User: Which surface of succinate dehydrogenase assembly factor 2 from Leeia does this antibody Fv cover?

Target: MSDFDRIRWRSRRGLLELDIILERFLINEWHGLSLEEQAIYVEILEETDNDLLDMLNGRTDTQVAHWVPMIERLRKA

Starting Fv: VH: EVQLVESGGGLVQPGGSLRLSCVASGFTFSNHDMNWVRQAPGKGLEWLSYIRFSGFIKYYADSVKGRFTISRDNAKNSMYLQMNSLRAEDTAVYYCVRESSVYINGDGILVADSWGQGTLVTVSS VL: DIVMTQSPLSLPVTPGEPASISCRSSQSLDDSGEDELDWYLQKPGQSPQLLIYLASTRFSGVPDRFSGSGSGTDFTLKISRVEAEDVGVYYCMQNYEFYTFGQGTRLEIK

This is the structural model for those sequences.
Amino acid sequence: MSDFDRIRWRSRRGLLELDIILERFLINEWHGLSLEEQAIYVEILEETDNDLLDMLNGRTDTQVAHWVPMIERLRKA
Amino acid sequence: EVQLVESGGGLVQPGGSLRLSCVASGFTFSNHDMNWVRQAPGKGLEWLSYIRFSGFIKYYADSVKGRFTISRDNAKNSMYLQMNSLRAEDTAVYYCVRESSVYINGDGILVADSWGQGTLVTVSS
Amino acid sequence: DIVMTQSPLSLPVTPGEPASISCRSSQSLDDSGEDELDWYLQKPGQSPQLLIYLASTRFSGVPDRFSGSGSGTDFTLKISRVEAEDVGVYYCMQNYEFYTFGQGTRLEIK
Repeated sequence: MSDFDRIRWRSRRGLLELDIILERFLINEWHGLSLEEQAIYVEILEETDNDLLDMLNGRTDTQVAHWVPMIERLRKA
Repeated sequence: EVQLVESGGGLVQPGGSLRLSCVASGFTFSNHDMNWVRQAPGKGLEWLSYIRFSGFIKYYADSVKGRFTISRDNAKNSMYLQMNSLRAEDTAVYYCVRESSVYINGDGILVADSWGQGTLVTVSS
Repeated sequence: DIVMTQSPLSLPVTPGEPASISCRSSQSLDDSGEDELDWYLQKPGQSPQLLIYLASTRFSGVPDRFSGSGSGTDFTLKISRVEAEDVGVYYCMQNYEFYTFGQGTRLEIK
């Protein structure tokens, strides 16, 4: 199992809309991320499904400053 | 009513091939991740392979990687396991397993909640 | 790979008595405050069925005599009063990183 396989496994949320967004991002964007950016993505996965979905749909903004660039990338994926 | 029906098991010689099928009914198949799990006679459960609801993401246990291929056809409500280069240790009952979301306060929890009856594969000369 | 170790492997019980099954993982299963540990029962001649998920939450339709507890690496399934229908093999399963099952605990009426 590759590290990419492990992160895709751990990205599963069980909320279909969120799972579609994260799958698309991981397929299209993951391999272009720096190690630091990858670590930030992993931090963001600690959010609840509803809070994360609200951030990704633009309904709320993150209060964690160093997440802002990653949230913008997730929104555009 | 959720149903998962495996088929395609049988007797095959070492080095041979088999293709297992799982036909699903009673739910929207294309919304669910699916798995294959096997159980050798008198032994415990071993996860083998996973396929995402979309069909684009697949994982394999090291014991079968390179020999087994999982696939799905959402239009036919079916999942498949192509098994090549079979060995005696592949002798087992093979289960089709559905994952579903349970929602707690709007958060999804993925559980493997439905298992088929299994299909027996015997690899023997 | 995460290794799951169950004890005991064989558990003879008298009907009406409690039973306890231990499951230990080789690494923490905690994911943001949720333990990715599920319990299954395989009754004789049947397919496995889900009992407990997230270490302690009973799946729909599971009697409340079944309870799960533990966190991190150490988990326990308890049956407060064993009934004849509870006979079978109990498996813990981690889903923190793919799926790995314990070896199983055979519960039998003595």

Reply: It covers an arginine-rich helix around Trp9, the loop from Arg12 to Leu15, the following helix through Glu23, and a patch around Asp49. Numbering runs sequentially along each chain, and binder residues are marked VH or VL. All structures and binding effects here are predictions from modelled interfaces, not measurements.

User: What happens with VH Arg52 to Gly and VH Gly106 to Ser?

Reply: The pair scores about level with the start. VH Arg52's salt bridge to target Glu23 disappears, while VH Ser106 gains a backbone hydrogen bond to Asn50, possibly offsetting it. Neither swap is kept.

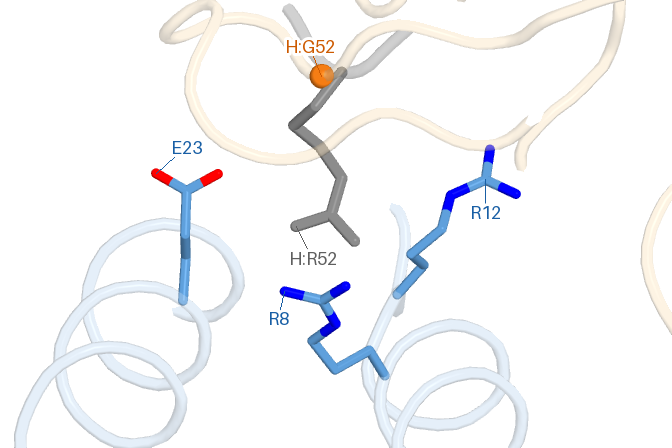
VH Arg52 to Gly near target Arg8, Arg12 and Glu23, with old side chains gray, new orange and target residues blue. Each close-up shows one of several predicted models, with close polar atoms joined by dashes; the discussion ignores those that don't recur across predictions.

User: And VH Phe53 to Arg with VH Asp107 to Gly?

Reply: This ranks lower. VH Phe53 lies against target Leu16, Asp19 and Ile20, whereas arginine only grazes Leu16. VH Gly107 also loses aspartate's hydrogen bond to the Asp49 backbone. Either loss could be responsible.

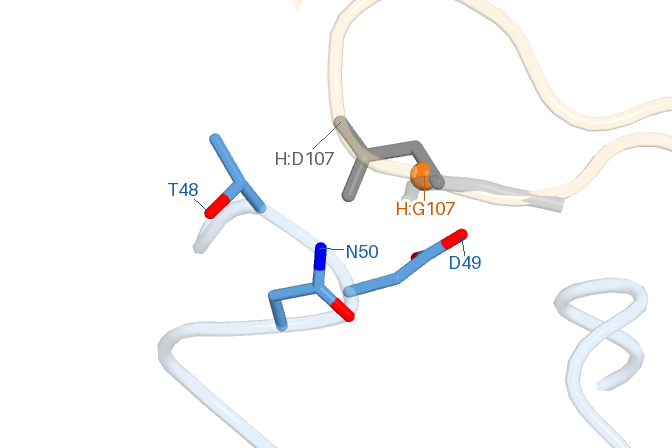
VH Asp107 to Gly beside target Thr48, Asp49 and Asn50.

User: What about VH Ser101 to Tyr?

Reply: It is expected to reduce affinity sharply. The serine nestles against target Gly14 and hydrogen-bonds to its backbone. The variant has no reliable placement, suggesting that a ring cannot fit so close to the loop.

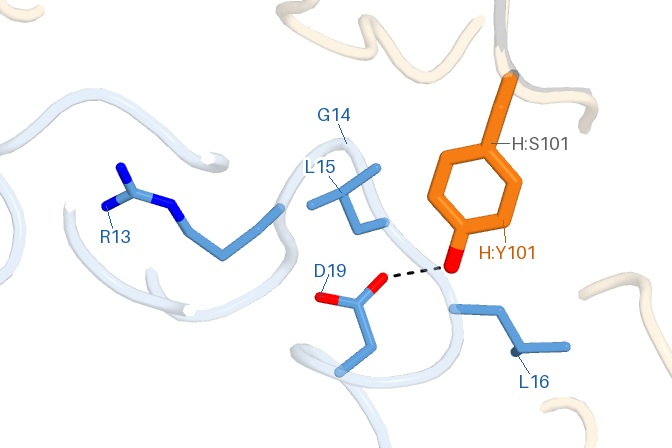
VH Ser101 to Tyr near target Gly14, Leu15 and Leu16.

User: VH Leu110 to Asp with VL Glu97 to Gln?

Reply: They score far below the start, with no dependable binding geometry. VH Leu110 ordinarily rests on target Arg12 and Gly14, and VL Glu97 salt-bridges Arg6. Burying a charge and neutralizing that bridge could both be costly.

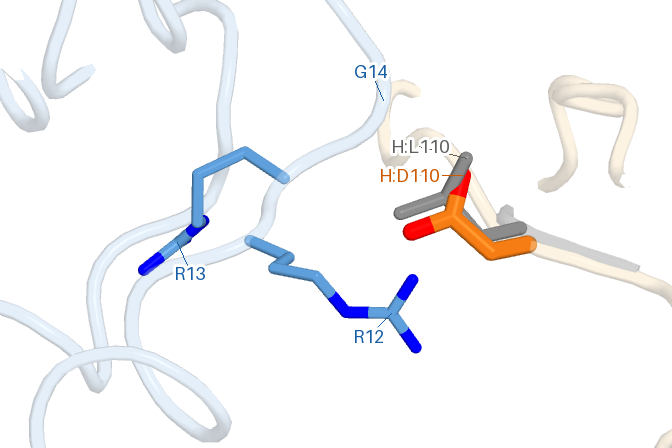
VH Leu110 to Asp beside target Arg12, Arg13 and Gly14.

User: How do VH Asp107 to Asn and VH Gly108 to Ser fare?

Reply: They rank lower. Both positions keep their hydrogen bonds to target Asp49, and the serine adds contact with Gly14 and Leu15. VH Tyr103 trades Leu15 for a bond to Asn50. These contacts don't explain the drop.

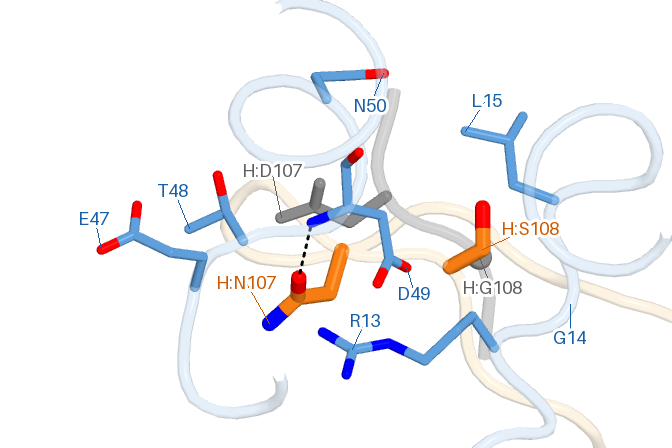
VH Asp107 to Asn and Gly108 to Ser near target Gly14, Leu15 and Asp49.

User: Next, VH Ser54 to Asn with VH Tyr59 to Glu?

Reply: A large reduction in affinity is expected, and the variant's position is uncertain. VH Ser54 normally hydrogen-bonds to target Glu23, while VH Tyr59 covers Asp5, Arg8 and Trp9. Replacing that ring with an acid near Asp5 may hurt, but neither swap is isolated.

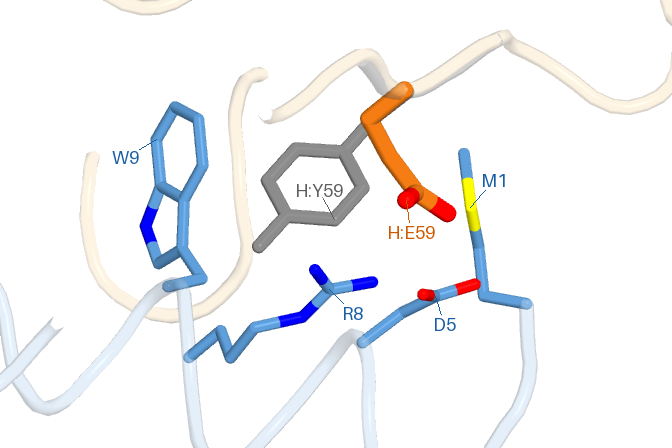
VH Tyr59 to Glu, overlaid on the earlier pose, near target Asp5, Arg8 and Trp9.

User: And VH Asp107 to Gln alone?

Reply: Predicted affinity is essentially unchanged, so the start remains the working design. Glutamine preserves the packing and the hydrogen bond to target Asp49's backbone. Removing the neighboring like charge apparently buys little.

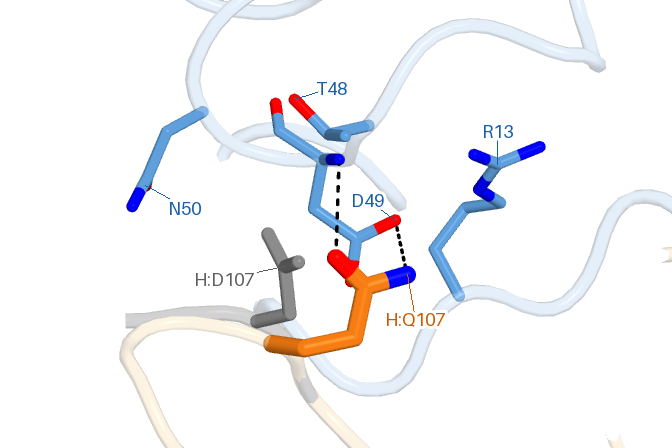
VH Asp107 to Gln near target Thr48, Asp49 and Asn50.

User: What about VH Asn105 to His with VH Gly106 to Phe?

Reply: They rank about the same and are not adopted. The backbone hydrogen bond to target Asn50 passes from VH position 105 to 106, where phenylalanine also leans on Asn50. It looks like an even trade.

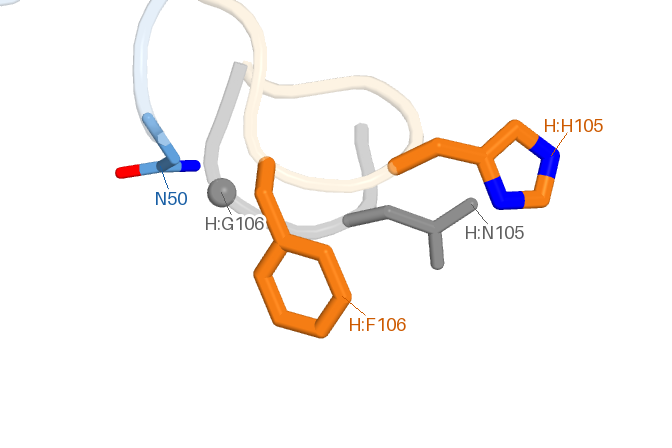
VH Asn105 to His and Gly106 to Phe beside target Asn50.

User: VH Phe53 to Leu with VH Gly108 to Asp?

Reply: This variant ranks much lower and has no trustworthy pose. Leucine may cover target Leu16 and Ile20 less fully than the ring. Aspartate also puts an acid where VH Gly108's backbone bonds to Asp49, inviting repulsion.

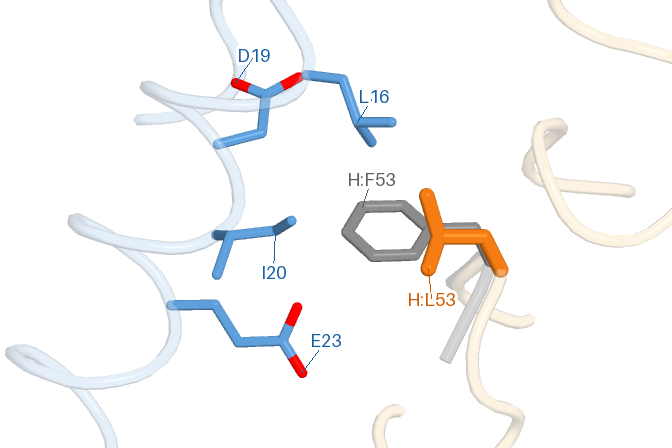
VH Phe53 to Leu, overlaid on the earlier pose, near target Leu16, Asp19 and Ile20.

User: How about VH Gly106 to Asp with VL Phe98 to Leu?

Reply: Together they are expected to enhance affinity, and they become the working design. VH Asp106 forms a backbone hydrogen bond to target Asn50, which glycine only brushed. VL Leu98 retains phenylalanine's contacts with Met1 and Trp9, while VH Tyr59 leaves Arg8. Serine and phenylalanine made the same Asn50 bond in trials without a gain, so it may not be the explanation.

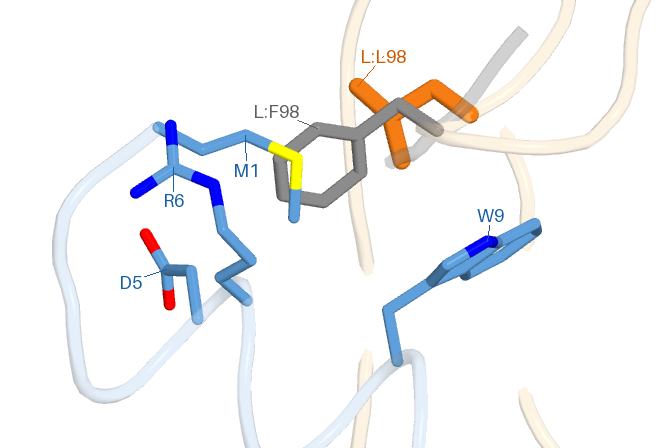
VL Phe98 to Leu near target Met1, Arg6 and Trp9.

User: Then VH Asp106 to Val?

Reply: It scores far below the working design. The bond to target Asn50 goes, as do VH Ser101's hold on Gly14 and VH Arg52's bridge to Glu23. Valine branches close to the backbone, unlike the other residues tried here, and may distort the loop.

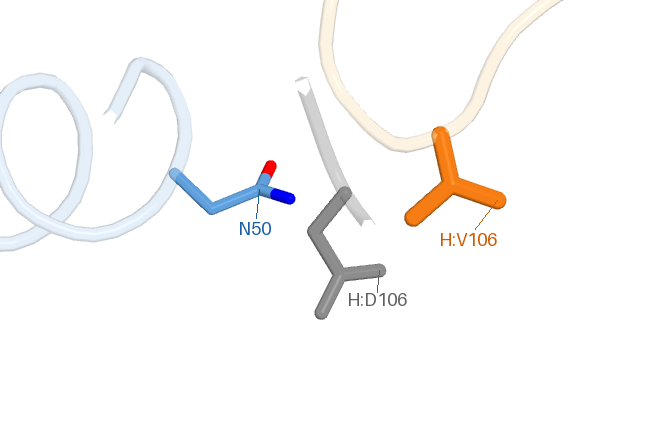
VH Asp106 to Val beside target Asn50.

User: What does VL Ser32 to Arg do?

Reply: It ranks higher and is carried forward. Serine makes no lasting target contact, whereas arginine reaches Glu46. Its length and charge probably suit this acidic patch, despite target Arg13 nearby.

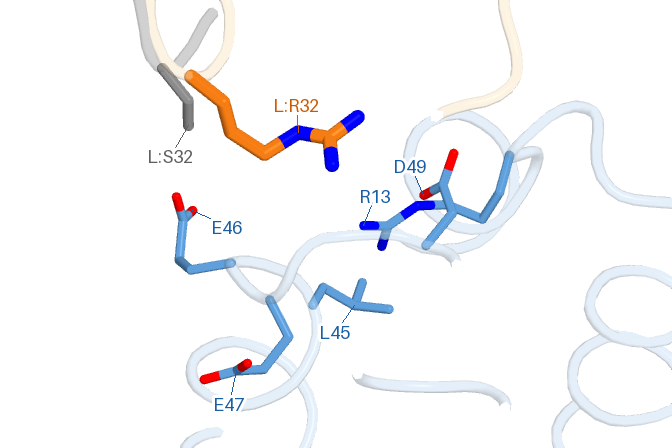
VL Ser32 to Arg near target Arg13, Glu46, Glu47 and Asp49.

User: And VH Gly108 to Tyr with VL Asn95 to Ser?

Reply: The pair scores above the working design, and both swaps stay. Backbone hydrogen bonds persist from VH 108 to target Asp49 and from VL 95 to Trp9. The tyrosine adds packing on Gly14, Leu15 and Asp49, though VH Tyr103 leaves Leu15 and VH Asp106 eases off Asn50. The ring may fill that space better, but the serine could also contribute.

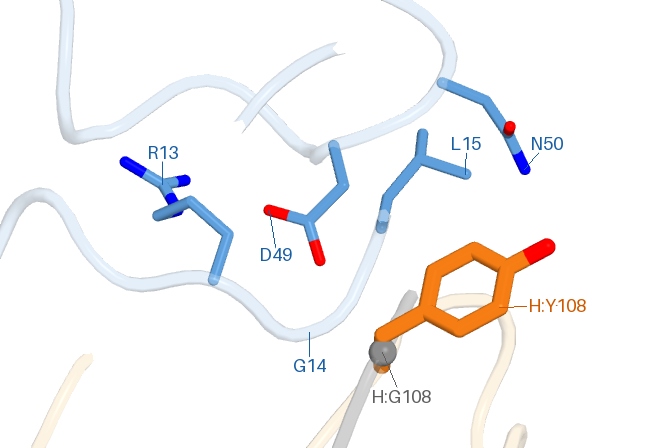
VH Gly108 to Tyr near target Gly14, Leu15 and Asp49.

User: VH Tyr103 to Glu with VL Tyr99 to Phe?

Reply: No clear change in affinity is expected, so neither is retained. VH 103 only skims target Asn50 either way, and VL Phe99 still meets Trp9, suggesting the hydroxyl is dispensable. VH Asp106 gains backbone bonds to Asp49 and Asn50, while VH Arg52 loses one to Arg8.

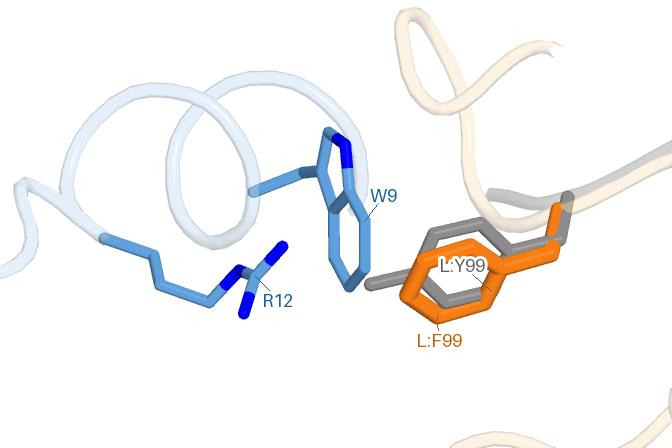
VL Tyr99 to Phe near target Trp9 and Arg12.

User: What about VL Tyr96 to Asp?

Reply: It ranks level with the working design, which stands. Aspartate keeps the backbone bond to target Trp9 but exchanges packing and a backbone bond at Arg10 for a salt bridge, apparently of similar worth.

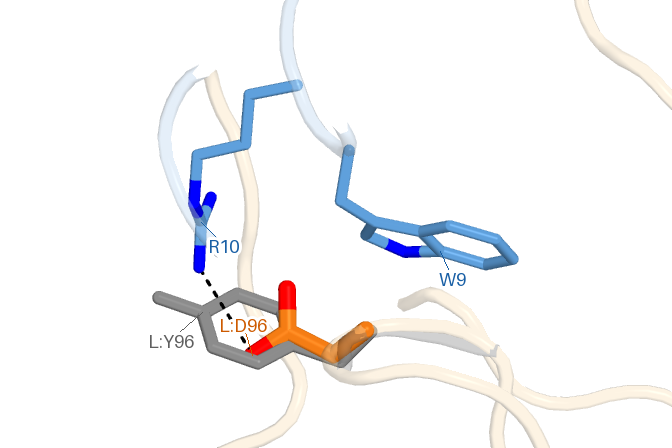
VL Tyr96 to Asp beside target Trp9 and Arg10.

User: Which design is best overall?

Reply: The one carrying VH Asp106 and Tyr108 with VL Arg32, Ser95 and Leu98. It ranks far above the start, with a confidently modelled interface in which VL Arg32 also salt-bridges target Asp49.

Final Fv: VH: EVQLVESGGGLVQPGGSLRLSCVASGFTFSNHDMNWVRQAPGKGLEWLSYIRFSGFIKYYADSVKGRFTISRDNAKNSMYLQMNSLRAEDTAVYYCVRESSVYINDDYILVADSWGQGTLVTVSS VL: DIVMTQSPLSLPVTPGEPASISCRSSQSLDDRGEDELDWYLQKPGQSPQLLIYLASTRFSGVPDRFSGSGSGTDFTLKISRVEAEDVGVYYCMQSYELYTFGQGTRLEIK

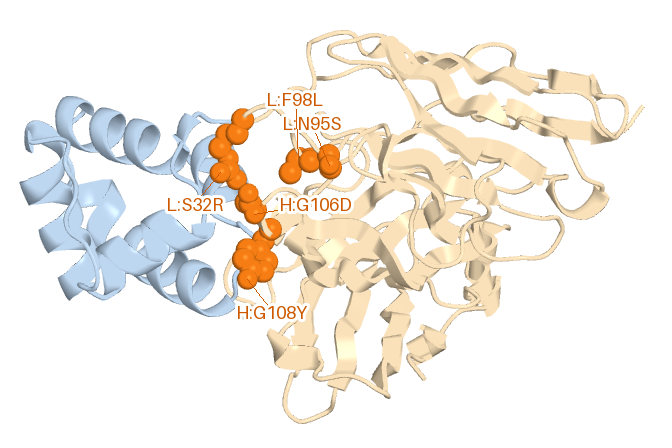
The final complex, target pale blue and binder pale orange, with changed side chains as orange spheres.

User: So what does this target want from a binder?

Reply: The predictions favor aromatic or nonpolar cover around target Trp9, from VH 59 and VL 98 and 99, and a ring at VH 53 over Leu16 and Ile20. The Gly14 loop suits a small hydrogen-bonding residue at VH 101, leucine at VH 110 and, tentatively, tyrosine at VH 108. The best design also sets acids at VH 33 and VL 97 against Arg12 and Arg6, serine at VH 54 against Glu23, and arginine at VL 32 against the acidic patch.

The clearest things to avoid are a bulky ring at VH 101 and valine at VH 106. Acids at VH 59, 108 and 110, and losing the VH 53 ring, also look unfavorable, though that evidence comes only from paired swaps.